# Tuning a minibinder against a bacterial HotDog domain

The target is a bacterial HotDog ACOT-type domain-containing protein.

Target sequence: MRELVLPNDTNSHGNVLGGKVLHLMDLACAMVAMRHCRRPVVTAAMDNVEFLAPIPGGHFMILKAMVNHTGHSSMEIGVRVEGEDPRTGDITHTSSAYLTFVALDDLKNPVEVPELTPTSEIEKRRFQEASERAQARKKHRQD

Starting binder: MKKRKNIELVIVLAVEESPKNGKLIRVPRGVYRFNKDPDFTEEEDEELEEEIFEKVKEIVEDNQ

Folding the sequences together gives this model.
């Protein structure tokens, strides 16, 4: 065995560690992004990552991801993580993030994605808020 | 120019005893999609859900 002995991903009480949650959030968001554009994608940014509470061992972990906004070749996906106590049905919001992906063509160049059509007032608000985040990211990159 | 409706993905993991060592592990229970886009066939949807299910399983098994 050549590997360093690393800390367990769960503590002695069975709680899920943040690194595992991040990996699952990235997967969920990447799958949503690829479904939207039908192209391979790369993660370009991760914003507003919050770890609000641990998910106890024995609870369900629920990840919910959806597209908030599209640019030309980019997509922002919002992801929310909840814990559910299977005995009571109680739900706790435990984590959230916004991940930005870029769609790639066969030559690994950015490629145009379909436009998102927000239909409810909630989706329109998510779209506008995500547009503001994208503008803030662009401004900082140009510094 | 192609347009799409919003797509929501929901992934649920539960806790089970490992058959190998009896320790508690997280396993995927289901992958669900809401606000489906009519441009996708049922078969394409099922293939994607199965792919997501297996990838989630790999993540949780690698970290347990």
């Amino acid at each position: 065995m050549r590997e360093l002995v690393l800390p367990n991903d769960t503590n002695s009480h069975g709680n899920v560690l943040g690194g595992k949650v991040l990996h699952l959030m990235d997967l969920a968001c990447a799958m949503v992004a690829m479904r939207h554009c039908r192209r391979p994608v790369v993660t370009a940014a991760m914003d507003n990552v919050e770890f609000l509470a641990p998910i106890p061992g024995g609870h369900f972990m629920i990840l919910k991801a959806m597209v908030n906004h599209t640019g030309h070749s980019s997509m922002e996906i919002g992801v929310r993580v909840e814990g559910e106590d299977p005995r009571t049905g109680d739900i706790t919001h435990t984590s959230s993030a916004y991940l930005t992906f870029v769609a790639l063509d066969d030559l690994k160049n950015p490629v145009e994605v379909p436009e998102l059509t927000p239909t409810s007032e909630i989706e329109k608000r998510r779209f506008q808020e995500a547009s503001e985040r994208a503008q803030a990211r662009k401004k900082h990159r140009q510094d | 120019m192609k347009k799409r409706k919003n797509i929501e993905l929901v992934i649920v993991l539960a806790v089970e005893e490992s058959p190998k060592n009896g320790k508690l592990i997280r396993v995927p229970r289901g992958v669900y999609r809401f606000n489906k886009d009519p441009d996708f066939t049922e078969e394409e949807d099922e293939e994607l859900e199965e792919e997501i299910f297996e990838k989630v399983k790999e993540i949780v098994e690698d970290n347990q």

All structures and binding changes here come from a model's predictions, not from measurements.

## 1. R29K

Binder R29, on the second strand, has no steady contact with the target. After R29K, the binder is predicted to bind far more tightly, and this variant becomes the parent, the design on which further substitutions are made.

K29 makes no steady contact either. Elsewhere, binder L13 gains packing against target L24, and binder R26 hydrogen-bonds to the backbone of target L17. The benefit may be indirect, since contacts at position 29 do not explain it.

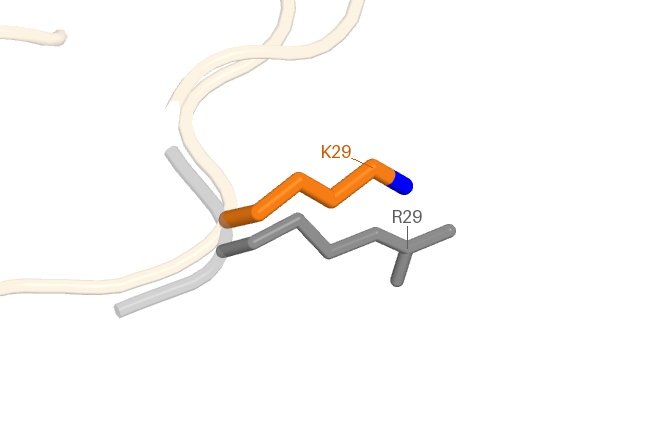
R29K, with the old side chain gray and the new one orange; target residues, blue in close-ups, are too distant to appear here. Here and below, any dashes link polar atoms that lie close in one sampled model; the text follows the consensus of the predictions, so the two can differ.

## 2. L13M and D45F

On the binder's first strand, L13 packs against target L24 and M61, while D45 in the helix forms a salt bridge with target R35. Looking at L13M with D45F, the predicted binding verdict is unfavorable, and the parent stays.

Methionine preserves the leucine's contacts, but F45 finds no steady partner. Losing the charge pair is the likelier cause, though the two substitutions are not tested separately.

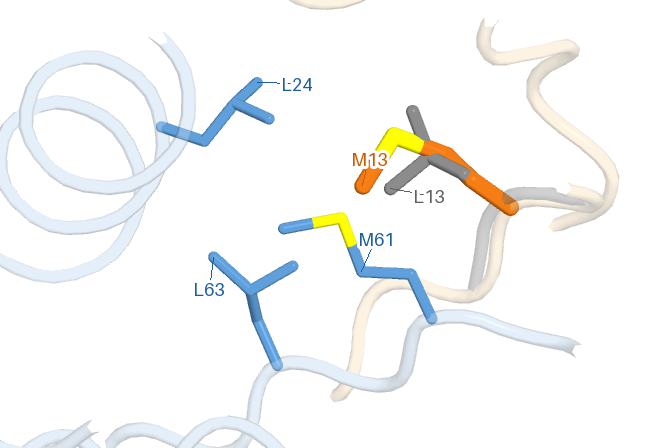
L13M beside target L24, M61 and L63.

## 3. R26L and I52V

Binder R26, on the second strand, touches target M61 and bonds to the L17 backbone; I52 in the binder's helix rests on target M31. The predicted affinity of the R26L/I52V variant comes out ahead of the parent's, so both substitutions carry forward.

L26 and V52 keep those methionine contacts, while binder V15 gains target H59 and binder E51 gains target M31. Leucine may suit the greasy surroundings of M61 better than a charged arginine, although the smaller valine could also contribute.

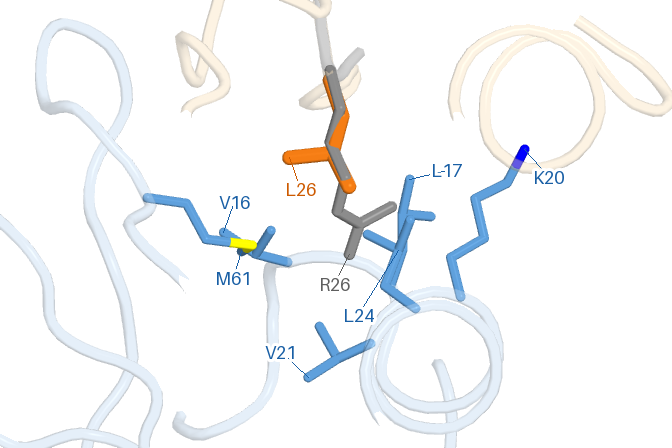
R26L among target V16, L17, K20, V21, L24 and M61.

## 4. D45E and I59P

In the binder's helix, D45 pairs with target R35, and I59 lies against target H23, L24 and L27. Here is the call for D45E with I59P: predicted binding is sharply down. Neither is kept.

Both new residues lack steady contacts, and binder V15 and L26 lose packing too. Proline cannot donate the backbone hydrogen bond that a helix needs, so it may disturb the fold as well as remove a hydrophobic contact. The lost salt bridge could add to the cost.

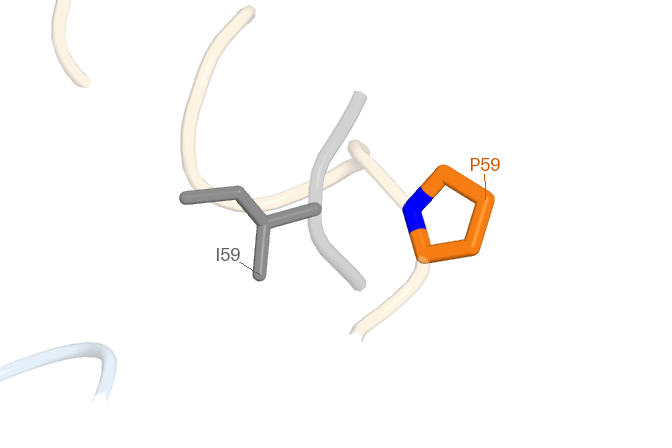
I59P, with the old binder overlaid on the new pose and no target residue near enough to draw.

## 5. K3Y and L9Y

Binder K3, in the opening loop, only grazes target P114, E115 and T117. Binder L9, on the first strand, sits against target A28 and V32. After K3Y and L9Y, the binder is expected to bind much more loosely, and the parent stands.

Y3 touches target E115. Y9 keeps the backbone bond to target A65 but leaves A28, meeting M31, V32 and R35 instead. The ring is plausibly too large for the space leucine fills, though Y3 may share the blame.

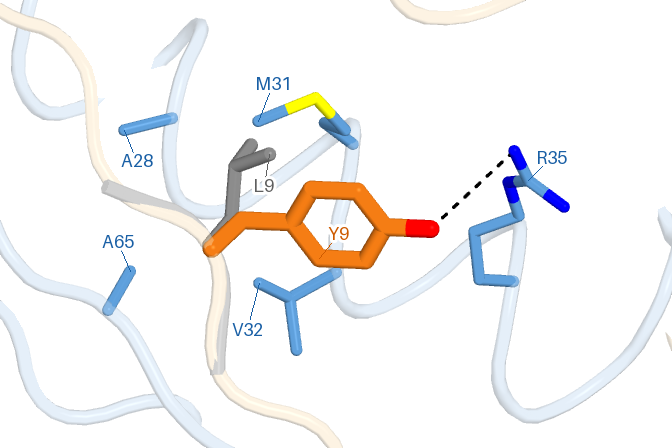
L9Y with target A28, M31, V32, R35 and A65.

## 6. V15Y and L24Y

Binder V15, on the first strand, contacts target V16, I55, P56, G57 and H59; binder L24, on the second, touches target N15. For V15Y with L24Y, the computed binding verdict is neutral, leaving the parent unchanged.

Y15 retains the backbone bonds to target G58 and H59 and much of the loop packing, while Y24 meets target G57. This end of the interface seems to have room for rings without rewarding them.

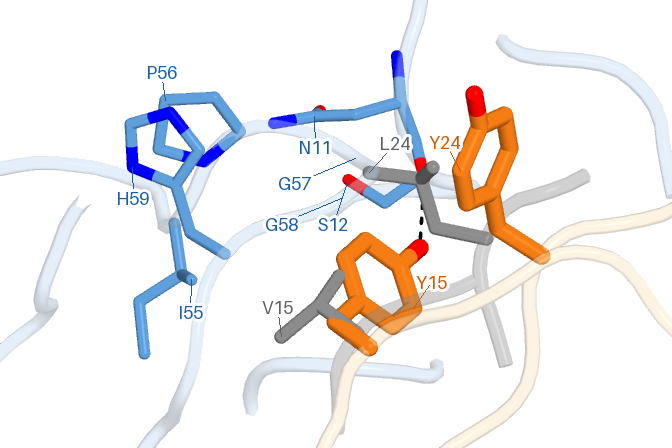
V15Y and L24Y near target N11, S12 and I55 through H59.

## 7. R4Y

In the binder's opening loop, R4 packs against target H36 and P114, hydrogen-bonds to the H36 backbone, and pairs its own backbone with target E115 and T117. Set against the parent, R4Y comes out behind in predicted affinity and is dropped.

Tyrosine keeps the packing but loses the hydrogen bonds, and binder K2 lets go of target P114 and E115. Arginine appears to pin this loop in place, despite the nearby positive charge of target R38.

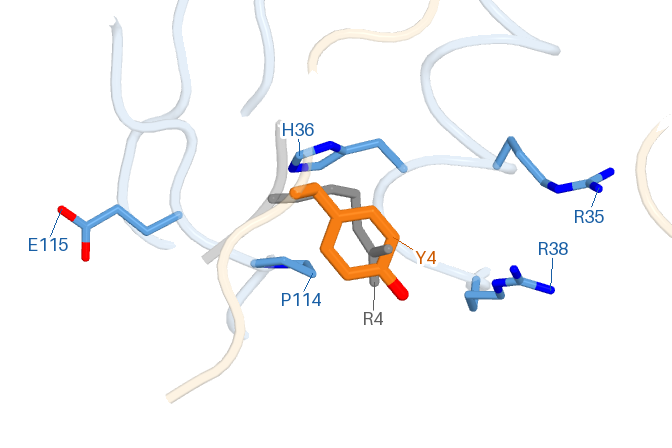
R4Y alongside target R35, H36, R38, P114 and E115.

## 8. I11E and D45Q

Binder I11, midway along the first strand, nestles against target A28 and L63, while D45 supplies the helix's salt bridge to target R35. The call for I11E with D45Q is that modelled binding is down, so the parent remains.

E11 holds on to target L63 but loses A28, and Q45 has no lasting contact. Placing a charge in a hydrophobic patch and removing one opposite an arginine could each be costly.

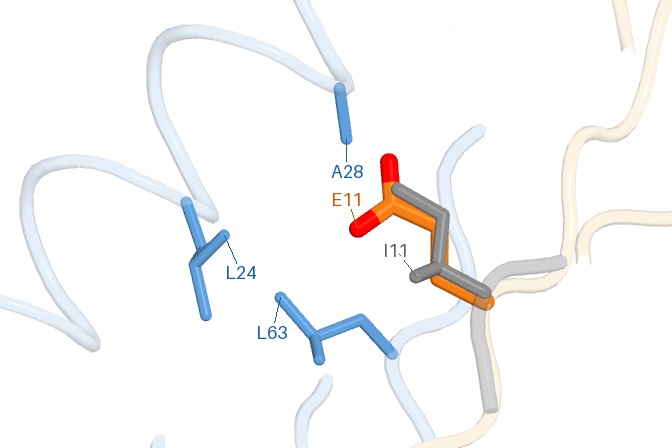
I11E next to target L24, A28 and L63.

## 9. R33V and D62E

Binder R33, on the second strand, sits close to the similarly charged target R35. D62, in the binder's tail, has no steady partner. After R33V and D62E, the binder is predicted to bind more tightly, and this variant becomes the parent.

V33 only brushes R35, and the E62 backbone hydrogen-bonds to target K20. Binder K5 and K36 also reach target T119, with K36 forming a salt bridge to target E123. Relief of charge repulsion is a reasonable explanation, but neither substitution can take sole credit.

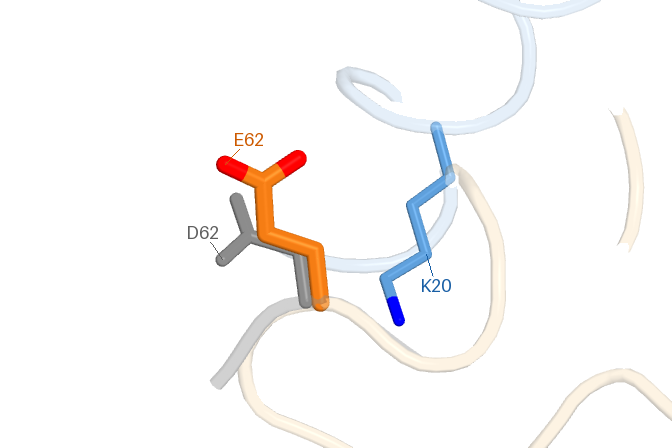
D62E with target K20.

## 10. K20E and T41S

Binder K20 and T41 lie in loops and make no steady target contact. Looking at K20E with T41S, the predicted binding verdict is neutral, and neither is adopted.

The replacements also stay clear of the target, which probably explains why even a charge reversal matters little.

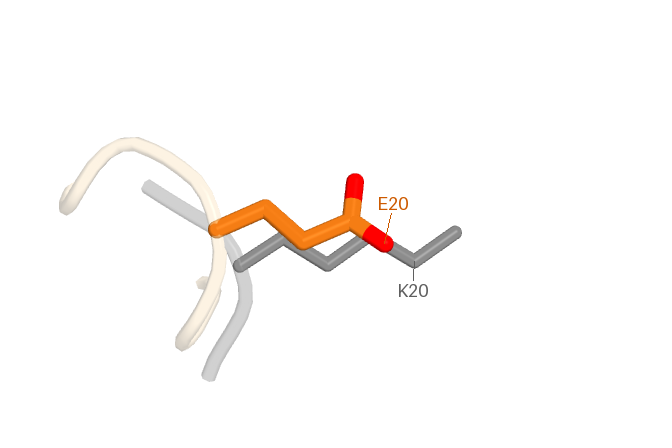
Binder K20E, with no target residue close enough to show.

## 11. N6T and E62H

Just before the first strand, binder N6 touches target M66, V67 and L116 and bonds to the V67 backbone. In the tail, E62 bonds through its backbone to target K20. The modelled affinity of the N6T/E62H variant comes out even with the parent, which stays.

Both hydrogen bonds survive, with T6 now packing against target M66 and E123. Threonine's hydroxyl can apparently stand in for asparagine's amide, and a backbone bond at position 62 need not depend on glutamate.

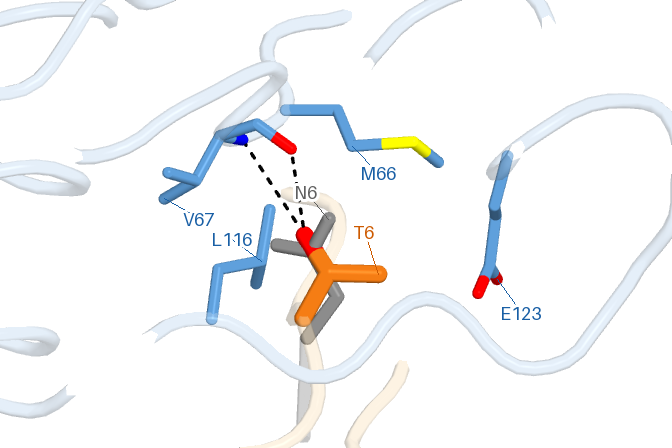
N6T among target M66, V67, L116 and E123.

## 12. N6S and K29V

Binder N6 bonds to the backbone of target V67, while K29 on the second strand skims target F60. Here is the call for N6S with K29V: predicted binding is flat, and the parent is retained.

S6 preserves the bond, again suggesting that a small polar residue suffices. V29 settles against F60, but the salt bridge from binder K36 to target E123 disappears, so gains and losses may cancel.

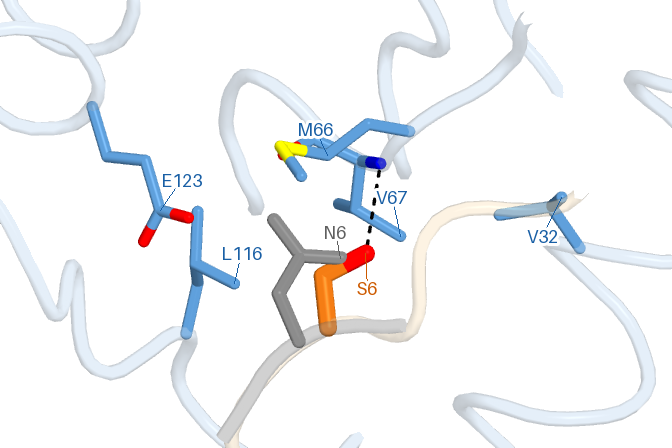
N6S with target V32, M66, V67, L116 and E123.

## 13. R4P and L48R

Binder R4 ties the opening loop to target H36, E115 and T117, and L48 in the helix leans on target M31 and R35. After R4P and L48R, the binder is expected to bind more loosely. Both are discarded.

Like tyrosine, P4 keeps packing against target H36 and P114 but loses the hydrogen bonds, and binder K2 detaches. R48 gives up M31 and brings a positive charge against R35. Either change could hurt.

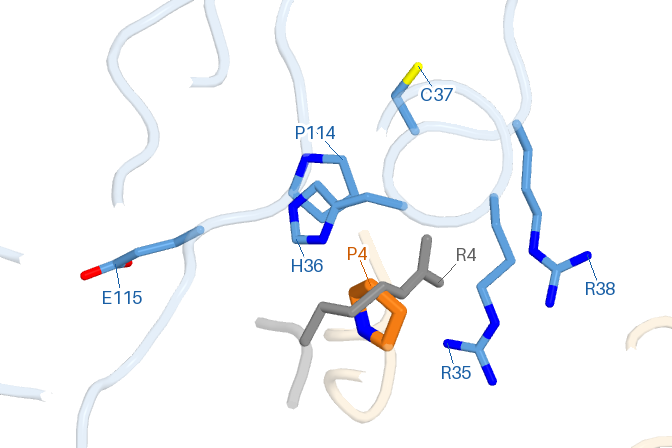
R4P beside target R35 through R38, P114 and E115.

## 14. E44Y and E51L

On the binder's helix, E44 forms a salt bridge with target R38, and E51 touches target M31. For E44Y with E51L, the computed binding verdict is unfavorable, so the parent holds.

Y44 lies against target R35, and L51 makes no steady contact. Target R38 loses its salt bridges to binder positions 44 and 39, and M31 also loses binder L48. Thinner packing around M31 or the bulky ring may be responsible; the contacts do not single out a cause.

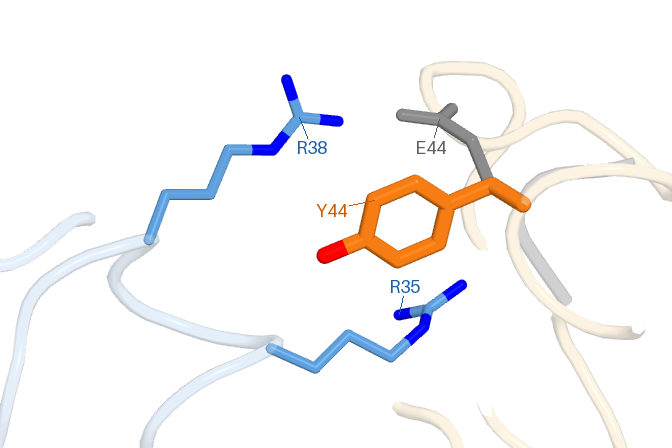
E44Y near target R35 and R38.

## 15. K29Q

Binder K29 makes only glancing contact with target F60 from the second strand. The predicted affinity of the K29Q variant comes out level with the parent's, and lysine stays.

Q29 packs against F60, as valine does, with no evident benefit. Neither that contact nor a positive charge seems important here.

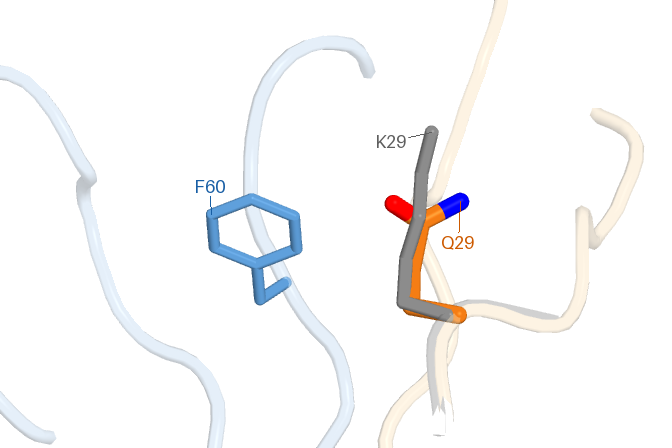
K29Q beside target F60.

## 16. M1H and N35Q

The binder's first residue, M1, rests on target E115, and N35 on its second strand just reaches target R35. The call for M1H with N35Q is that modelled binding is flat. Neither carries forward.

H1 hydrogen-bonds to target E112 and Q35 to R35, while binder L48 loses target M31. The new bonds may gain little because these polar groups could bond to water instead.

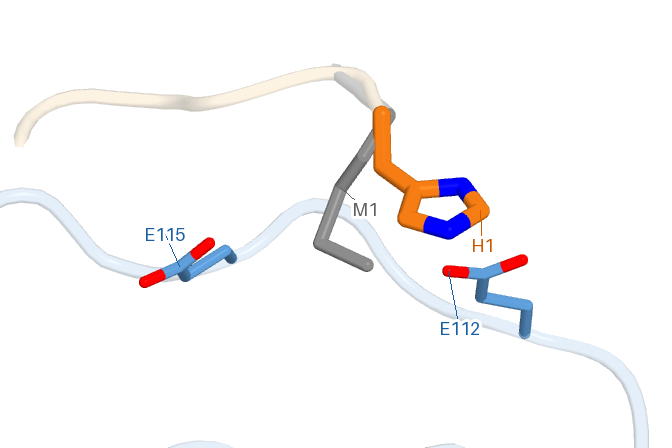
M1H with target E112 and E115.

## 17. R4E and V56E

Binder R4 secures the opening loop at target H36, E115 and T117, while V56 in the helix packs against target L24. After R4E and V56E, the binder is predicted to bind far more loosely, and the parent is kept.

E4 retains the backbone bond to E115 but loses the bonds to H36 and T117. E56 leaves L24 and scarcely reaches target L27. A loosened loop and a charge facing a hydrophobic surface probably compound each other.

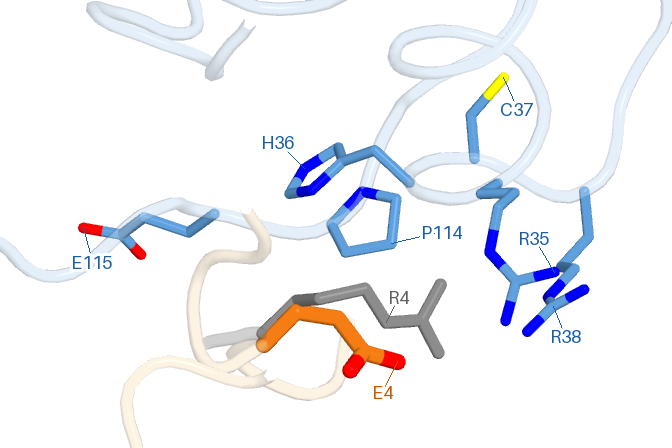
R4E near target R35 through R38, P114 and E115.

## 18. K3N and E61W

Binder K3 lightly brushes target E115 and T117, and E61, at the end of the helix, has no steady contact. Looking at K3N with E61W, the predicted binding verdict is neutral, so the parent continues.

N3 is as peripheral as the lysine, and W61 finds no partner. A large hydrophobic side chain presumably offers little without a surface to cover.

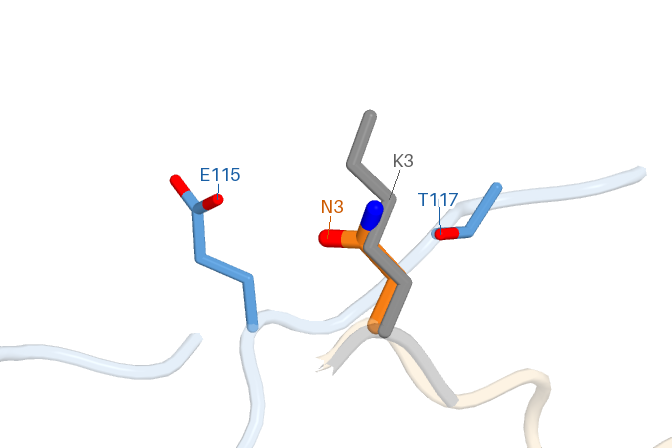
K3N next to target E115 and T117.

## 19. K2E and E44D

Binder K2, in the opening loop, touches target P114 and pairs with the E115 backbone; E44 in the helix pairs with target R38. Set against the parent, the K2E/E44D variant comes out even in predicted affinity and is not adopted.

E2 keeps the same contacts, which evidently need no positive charge. D44 merely grazes target R35, and R38 loses its salt bridges to binder positions 39 and 44. Those bridges therefore look dispensable, unless K2E offsets their loss.

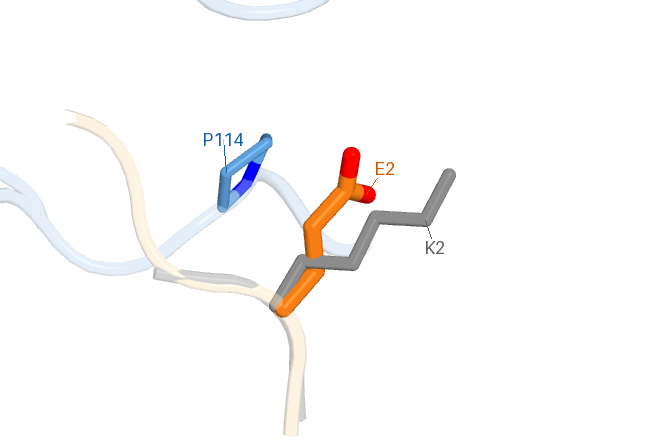
K2E beside target P114.

## The resulting design

The best design overall is variant 9, which carries R26L, R29K, R33V, I52V and D62E. Its predicted binding is far better than that of the starting binder.

Final binder: MKKRKNIELVIVLAVEESPKNGKLILVPKGVYVFNKDPDFTEEEDEELEEEVFEKVKEIVEENQ

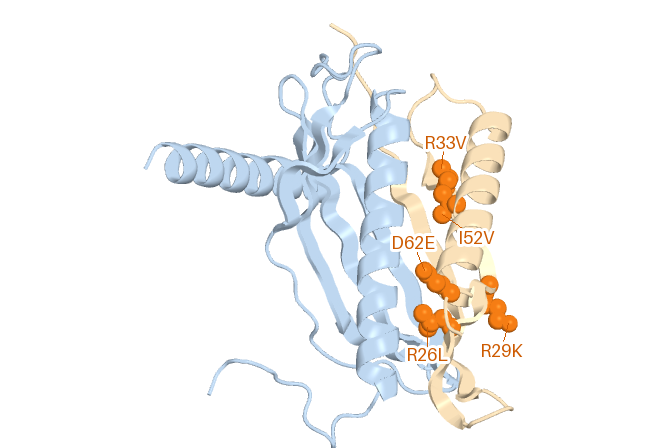
The whole final complex, with the target pale blue, the binder pale orange and side chains that differ from the start shown as orange spheres.

## What this target wants from a binder

The predictions favor a binder strand, L9 through V15, that pairs its backbone with the target strand from G58 to A65. Aliphatic side chains suit binder positions 9 and 11, facing target A28, V32 and L63; variants with a ring at 9 or a charge at 11 fall behind. Leucine at binder position 26 fits beside target M61.

They also favor an unbroken binder helix, with hydrophobic residues at 48, 52, 56 and 59 covering target M31, L27 and L24. Proline and new charges are best avoided on that face. Near target R35, the preference is for aspartate at binder position 45 and no positive charge at 33. All these side-chain preferences are inferred from paired substitutions.

Single substitutions give firmer evidence at two binder positions. Arginine at 4 appears to hold the opening loop against target H36, E115 and T117, and every variant replacing it fares worse. At 29, lysine is strongly favored over arginine and glutamine does as well as lysine, for reasons the contacts leave open. Extra bulk or polar contacts around the edges bring little predicted gain, so the priority is to preserve the paired strand, the hydrophobic helix face and the R4 anchor.